# An antibody Fv against a Hyphomonas DUF4242 protein

Target, a DUF4242 domain-containing protein from Hyphomonas sp.: MTEQRFTIHQTGSTQELDAIHRALADEPAITAIVEESGRHYSVPDGDDLPEWTALRVYCQTDGDVAAFMDALRHRLAERLGWQVVNEVTFASF

Starting Fv, with VH and VL each numbered sequentially: VH: EVQLVESGGGLVQPGGSLRLSCAASGLTLRGDDMRWVRQAPGKGLEWVSLIYGESLISYADSVKGRFIISRHNSKNILYLQMNSLRAEDTAVYFCARLSKTNSLDVWGQGTAVTVSA VL: DIQLTQSPSFLSASVGDRVTITCRASQGVFDLLAWYQQKPGRAPKLLIYAASSLQSGVPSRFSGSGSGTVFTLTISSLQPEDFATYYCQQNFTRSATFGQGTKLEIK

Predicted complex (target, then binder):
């Protein structure tokens, strides 16, 4: 087992990430979850730039984090529905 | 203001039982990762148990099978049922919240448990 | 379990001194390391989370650094209220462990 990390993120609404955070607590391979947030800084048109929120997810896997993320996506879809899971992005470091 | 207040500590004989309570205000226990941490007299901090969400419950090996963490959602009270108590369980017991930034950011004042013949 | 070893276990210092406490983990914990201050008869107080982020309400003389297995807590200019015991804690595993503590005493 190797220590791995990845992110699950969403721009704007955080409702899907909140549901995912709660569901991740049930995953035995996931050891820690850290919430991060920020704003986009491409070109300010005013003060109202969209926020982003990410869950930095820490886990212990057999070393194939991409396969773990794909399997996790499917388990989360079974619990929460694809309408939730499709609104977020999984990304490796 | 977020507050945690422990109660239920006291003197108990080895083999006895005790239930600790942690009353929360300014936060909803159902939505938070909650921990019990203990500190034996003159010693350091030791993690005891956690509860988060609907099904995540975990225990330190030293208490597994003897201690039961639980929560009453409508009363907003966290519990630690301690059974088959031993002298080495003598400690101040704290409840604490694990923040979304993954650290214990809110602590109660602690409740003292003494296990002595 | 992940063991955390703090050094030194005891430190004697004067008001105004710069103090550094080290925490070493038995395996990598990324940046999932917190520092707490505890005064006698009191609950611990969070100082630093995520190795280097200052908790709200904590004076800026406190700072943290490190990643992986070695971490430091620094107090840049000791104040009288800083004499306490300091603990590190890893939060990478759910059985989150604490260091043995560093008692900081007035010289």
């Amino acid at each position: 087992m190797t220590e791995q990390r990845f992110t699950i993120h969403q721009t704007g609404s955080t409702q899907e990430l909140d549901a995912i955070h709660r569901a991740l607590a049930d995953e035995p391979a996931i050891t820690a979850i850290v919430e991060e947030s920020g704003r986009h800084y491409s070109v300010p048109d005013g003060d109202d730039l969209p926020e982003w929120t990410a869950l930095r997810v820490y886990c212990q896997t057999d070393g194939d984090v991409a396969a773990f993320m794909d399997a996790l996506r499917h388990r989360l879809a079974e619990r929460l529905g694809w309408q939730v899971v499709n609104e977020v992005t999984f990304a490796s470091f | 203001e977020v507050q945690l207040v422990e109660s239920g500590g006291g003197l108990v004989q080895p083999g006895g039982s005790l239930r600790l309570s942690c009353a929360a205000s300014g936060l909803t226990l159902r939505g938070d990762d909650m921990r019990w941490v203990r500190q034996a007299p003159g010693k350091g901090l030791e993690w005891v148990s956690l509860i988060y969400g609907e099904s995540l419950i975990s225990y330190a090996d030293s208490v597994k099978g003897r201690f039961i963490i639980s929560r009453h959602n409508s009363k907003n009270i966290l519990y630690l049922q301690m059974n088959s108590l031993r002298a080495e369980d003598t400690a101040v017991y704290f409840c604490a919240r694990l923040s979304k930034t993954n650290s214990l950011d809110v602590w109660g004042q602690g409740t003292a448990v003494t296990v002595s013949a | 379990d992940i063991q955390l070893t703090q050094s030194p276990s005891f430190l004697s210092a004067s008001v105004g001194d710069r103090v550094t406490i080290t925490c070493r983990a038995s395996q990598g914990v990324f940046d999932l390391l917190a520092w707490y201050q505890q005064k006698p008869g009191r609950a611990p107080k969070l100082l630093i989370y995520a190795a280097s982020s200052l908790q709200s309400g904590v004076p800026s003389r406190f700072s943290g650094s490190g990643s992986g297995t070695v971490f430091t807590l620094t107090i840049s200019s000791l104040q009288p209220e800083d004499f306490a015991t300091y603990y590190c804690q890893q939060n990478f595993t759910r059985s989150a462990t604490f260091g043995q503590g560093t008692k900081l005493e007035i010289k």

All structures and binding outcomes here were predicted by computer rather than measured.

## Trial 1: VH L56F and T101D, VL F92G

Together, VH L56F, VH T101D and VL F92G were predicted to be harmful, and the starting design remained the reference. VL Phe92 had rested against target Glu3 and Tyr58, whereas both VH residues only grazed the target. Glycine plausibly forfeited that packing, but no reliable pose emerged to confirm this.

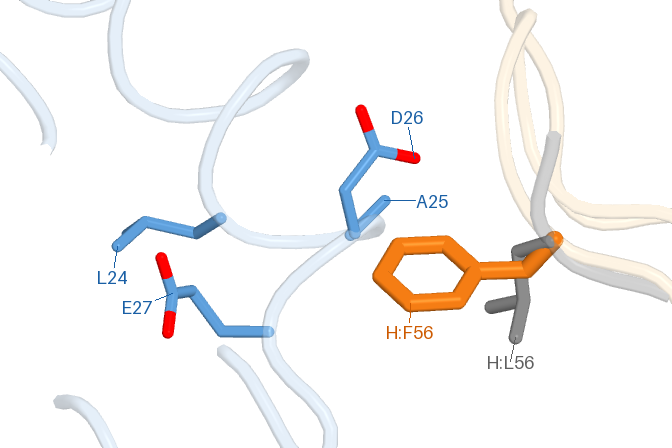
VH L56F is overlaid on the earlier pose, with the old side chain gray, the new one orange, and target Leu24, Ala25, Asp26 and Glu27 blue. Only one of the repeated predictions is pictured each time, with dashes for its possible hydrogen bonds; a bond that most other predictions lack is treated as absent in the text.

## Trial 2: VH R30S and K100R, VL R94K

VH R30S, VH K100R and VL R94K were predicted to be helpful and entered the reference. VH Arg100 kept lysine's backbone hydrogen bond to target Glu35, added salt bridges to Asp18 and Glu35, and lay against His21. Its broad guanidinium group probably suited these acids, although the edit was not tested alone. VH position 30 made no lasting contact in either form, while VL position 94 kept its hydrogen bond to the target backbone at Ile30 but lost that at Ala25.

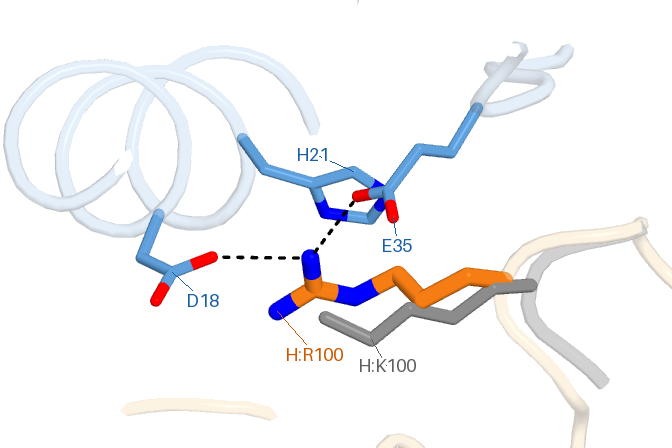
VH K100R is shown with target Asp18, His21 and Glu35.

## Trial 3: VL T93Y

Predicted to be very harmful, VL T93Y was discarded. Threonine had only brushed target Thr31, yet the tyrosine variant could not be placed reliably. There may have been no room for a ring.

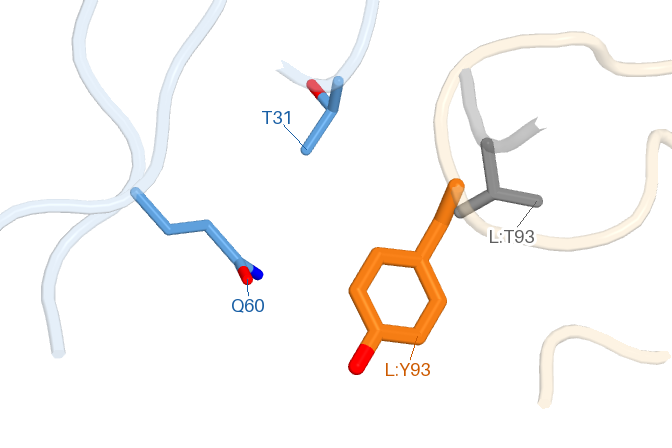
VL T93Y is overlaid on the earlier pose near target Thr31 and Gln60.

## Trial 4: VL F30D

VL F30D was predicted to be helpful and was kept. Phenylalanine had lain against target Glu3, Arg5 and Tyr58. Aspartate still touched Tyr58, but also hydrogen-bonded to it and formed a salt bridge with Arg5. This polar patch apparently valued a complementary charge above a large hydrophobic surface.

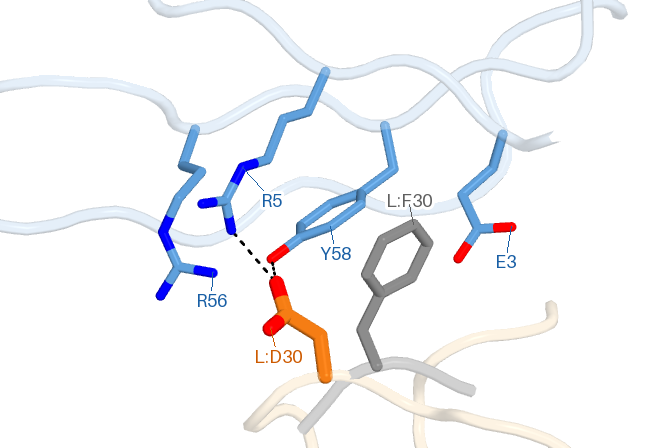
VL F30D is shown with target Glu3, Arg5, Arg56 and Tyr58.

## Trial 5: VL F92S

The reference stood after VL F92S was predicted to be very harmful. The ring had covered target Glu3 and Tyr58, and with serine no dependable pose was found. A small polar side chain probably could not replace that nonpolar contact.

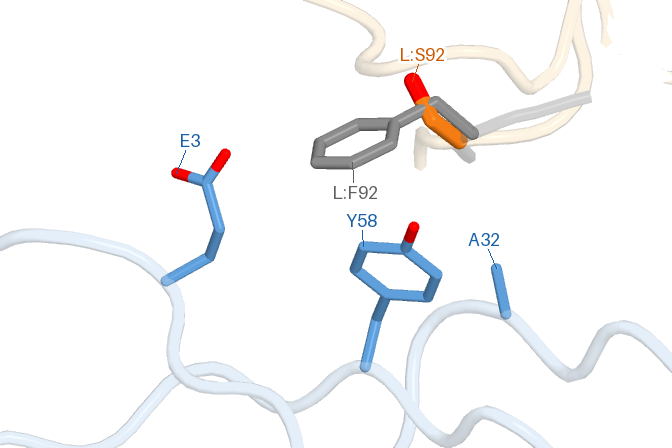
VL F92S is overlaid on the earlier pose beside target Glu3, Ala32 and Tyr58.

## Trial 6: VL L32Y

VL L32Y was predicted to be severely harmful and was dropped. Leucine had nestled against target Val34 and Tyr58. The variant's placement was uncertain, but the longer, rigid tyrosine may have overfilled this hydrophobic spot.

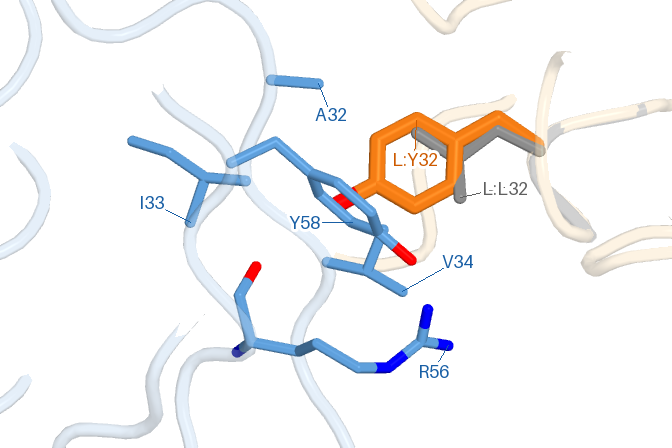
VL L32Y is overlaid on the earlier pose near target Val34, Arg56 and Tyr58.

## Trial 7: VH E54H and L56Y, VL D31Y

The combination of VH E54H, VH L56Y and VL D31Y was predicted to be very harmful and was rejected. In the reference, VH Glu54 skimmed target Asp26, VH Leu56 leaned on target Ala25, and VL Asp31 formed a salt bridge with target Arg56. Lost charge pairing or added bulk could explain the result, but no credible pose distinguished them.

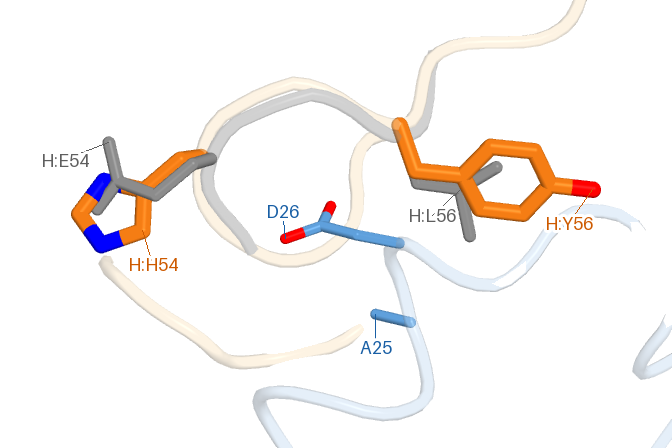
VH L56Y and E54H are overlaid on the earlier pose by target Ala25 and Asp26.

## Trial 8: VH E54N, VL D31E

Pairing VH E54N with VL D31E was predicted to be very harmful, leaving the reference unchanged. No reliable pose resulted. Glutamate preserved the charge of VL Asp31, so the salt bridge to target Arg56 may have depended on length. However, this trial and the previous one both removed VH Glu54, which might have mattered despite its faint contact with target Asp26.

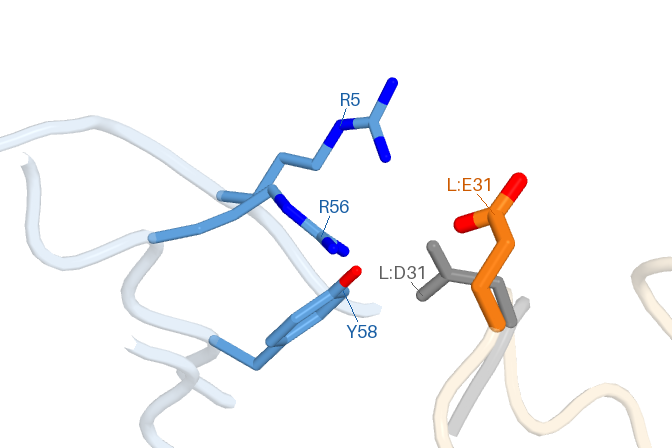
VL D31E is overlaid on the earlier pose with target Arg5, Arg56 and Tyr58.

## Trial 9: VH R100K and T101R, VL K94R

VH R100K, VH T101R and VL K94R were jointly predicted to be harmful and were not adopted. VH Lys100 retained the salt bridge to target Asp18 but lost that to Glu35, again suggesting that arginine spanned these acids better. Contacts at the other edited positions were unchanged.

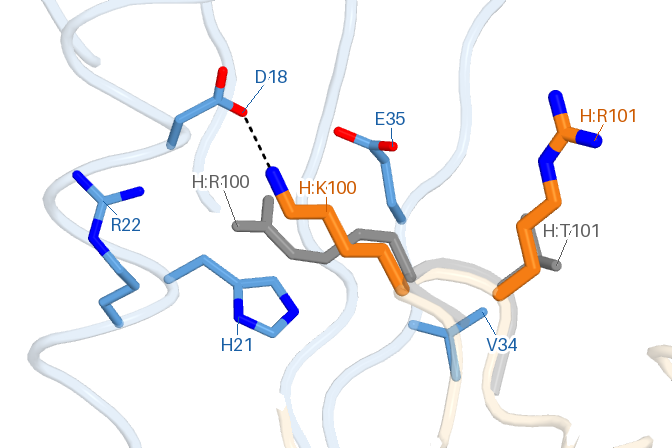
VH R100K and T101R are shown with target Asp18, His21, Val34 and Glu35.

## Trial 10: VH Y52R, VL D30S and D31G

The variant carrying VH Y52R, VL D30S and VL D31G was predicted to be very harmful and was set aside. The VL edits removed the charges paired with target Arg5 and Arg56. VH Tyr52 had touched target His21, Arg22 and Ala25, where an incoming arginine might be repelled by Arg22. Without a trustworthy pose, both explanations remained tentative.

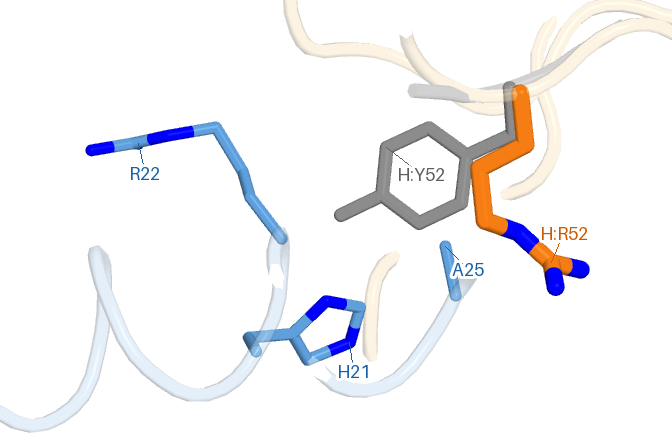
VH Y52R is overlaid on the earlier pose against target His21, Arg22 and Ala25.

## Trial 11: VH T101R, VL F92L

Pairing VH T101R with VL F92L was predicted to be helpful, and both joined the reference. VL Leu92 preserved the packing against target Glu3 and Tyr58, so an aromatic ring seemed unnecessary, and its backbone regained a hydrogen bond to target Thr31 seen in the starting design. VH Arg101, like threonine, only skimmed target Val34 and Glu35, now also reaching Ser37. Neither edit could be credited alone.

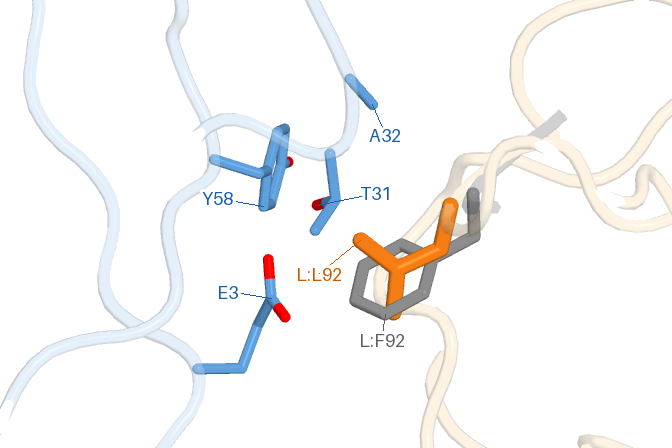
VL F92L is shown with target Glu3, Thr31, Ala32 and Tyr58.

## Trial 12: VH S58T and R100S, VL V29I

VH S58T, VH R100S and VL V29I were predicted to be strongly harmful and were dropped. Neither VH Ser58 nor VL Val29 had consistently touched the target. Although the variant had no settled pose, the likeliest cause was losing the salt bridges from VH Arg100 to target Asp18 and Glu35.

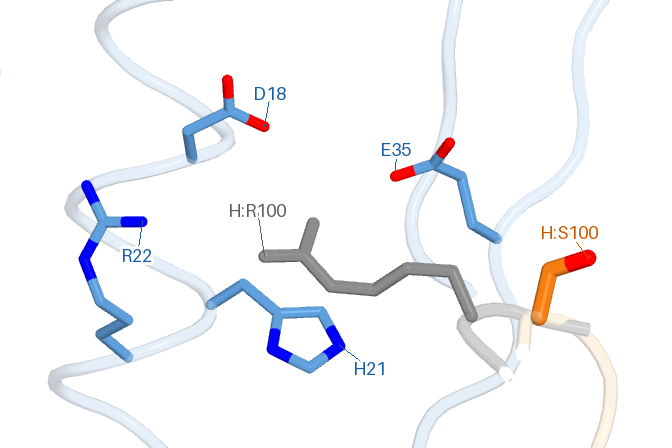
VH R100S is overlaid on the earlier pose near target Asp18, His21 and Glu35.

## Trial 13: VH L56V

On its own, VH L56V was predicted to be harmful, so the reference kept leucine. The edit traded contact with target Ala25 for contact with Asp26, perhaps a poorer partner for a nonpolar side chain.

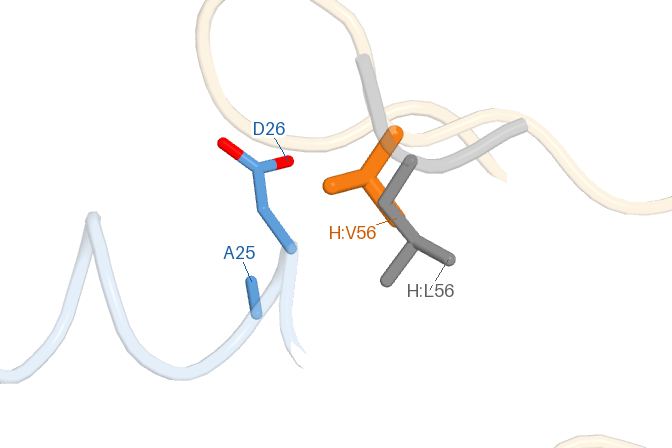
VH L56V is shown with target Ala25 and Asp26.

## Trial 14: VH D33N, Y52N and L56V

Together, VH D33N, Y52N and L56V were predicted to be very helpful and gave the new reference. VH Asn52 stayed against target Ala25 but gave up tyrosine's contacts with His21 and Arg22. VH Val56 reached target Pro28 as well as Asp26, and VH Asn33 brushed target Ala25, where aspartate had made no lasting contact.

Elsewhere, VH Glu54 gained a backbone hydrogen bond with target Asp26, VH Asn102 moved from target Val34 to Ala32 and Ile33, and VH Arg100 no longer sat near the like charge of target Arg22. The smaller side chains may have let the loops settle differently, which would explain how an edit harmful alone belonged to a helpful set.

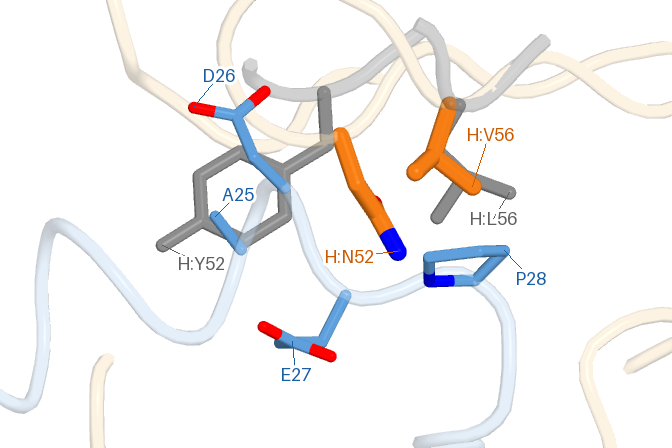
VH Y52N and L56V are shown near target Ala25, Asp26 and Pro28, with the old binder overlaid on the new pose.

## Trial 15: VH N33F, VL D30M and L32W

Predicted to be very harmful, the set of VH N33F, VL D30M and VL L32W was rejected. Methionine removed the charge facing target Arg5, while the rings may have crowded target Ala25, Val34 and Tyr58. No reliable pose was available to separate these effects.

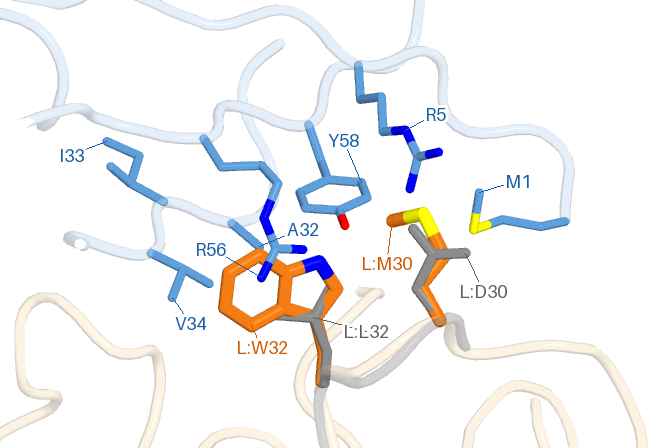
VL L32W and D30M are overlaid on the earlier pose by target Arg5, Val34 and Tyr58.

## Trial 16: VH G53S and R100F, VL N91R

VH G53S, VH R100F and VL N91R were predicted to be severely harmful, and the reference stood. Phenylalanine could not reproduce arginine's salt bridges or its hydrogen bond to target His21. VH Gly53 had grazed target Ala25 and Asp26, and VL Asn91 target Thr31 and Ala32, so crowding was also possible, though the variant's pose was uncertain.

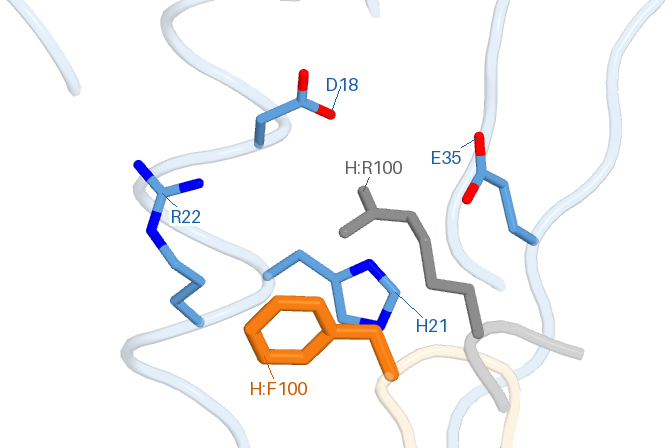
VH R100F is shown with target Asp18, His21, Arg22 and Glu35.

## Trial 17: VL D30I

VL D30I was predicted to be very harmful and was not kept. Isoleucine still lay against target Tyr58 but lost the hydrogen bond to it, the salt bridge to Arg5 and the contact with Met1. As with the original phenylalanine, nonpolar contact seemed a poor substitute for a carboxylate.

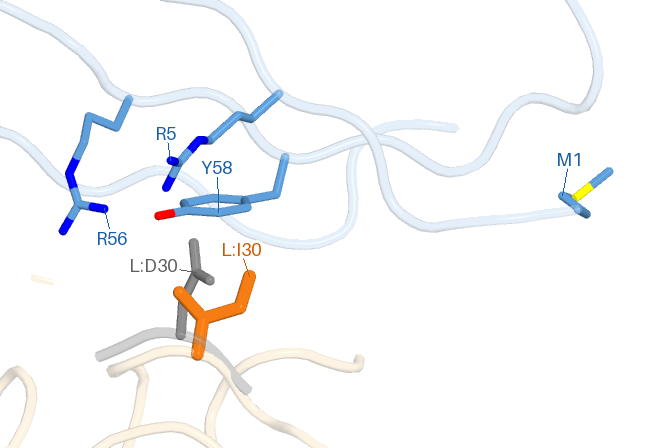
VL D30I is shown with target Met1, Arg5, Arg56 and Tyr58.

## The resulting design and the target's preferences

The best design came from trial 14: VH: EVQLVESGGGLVQPGGSLRLSCAASGLTLSGDNMRWVRQAPGKGLEWVSLINGESVISYADSVKGRFIISRHNSKNILYLQMNSLRAEDTAVYFCARLSRRNSLDVWGQGTAVTVSA VL: DIQLTQSPSFLSASVGDRVTITCRASQGVDDLLAWYQQKPGRAPKLLIYAASSLQSGVPSRFSGSGSGTVFTLTISSLQPEDFATYYCQQNLTKSATFGQGTKLEIK

It carried VH R30S, D33N, Y52N, L56V, K100R and T101R with VL F30D, F92L and R94K, and was predicted to bind far better than the starting Fv.

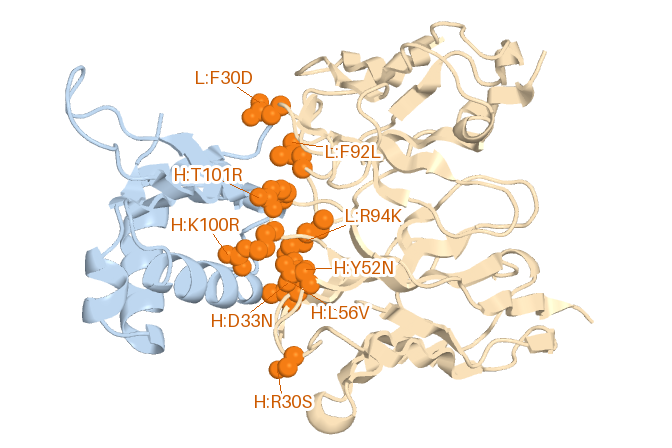
The final complex is shown with the target pale blue, the binder pale orange and side chains that differ from the start as orange spheres.

The predictions favored matched charges: arginine at VH 100 for target Asp18 and Glu35, aspartate at VL 30 for target Arg5 and Tyr58, and, less directly tested, aspartate at VL 31 for target Arg56. Around target Tyr58 they favored moderate hydrophobic bulk, with leucine at VL 32 and VL 92. Near target Ala25 to Pro28, compact VH Asn52 and Val56 were favored as a set with VH Asn33, while VH Glu54 and Ser55 supplied hydrogen bonds to target Asp26.

The predictions disfavored hydrophobic residues at VL 30, very small ones at VL 92, tyrosine at VL 32 or VL 93, and every combination that replaced VH Arg100 or VL Asp31.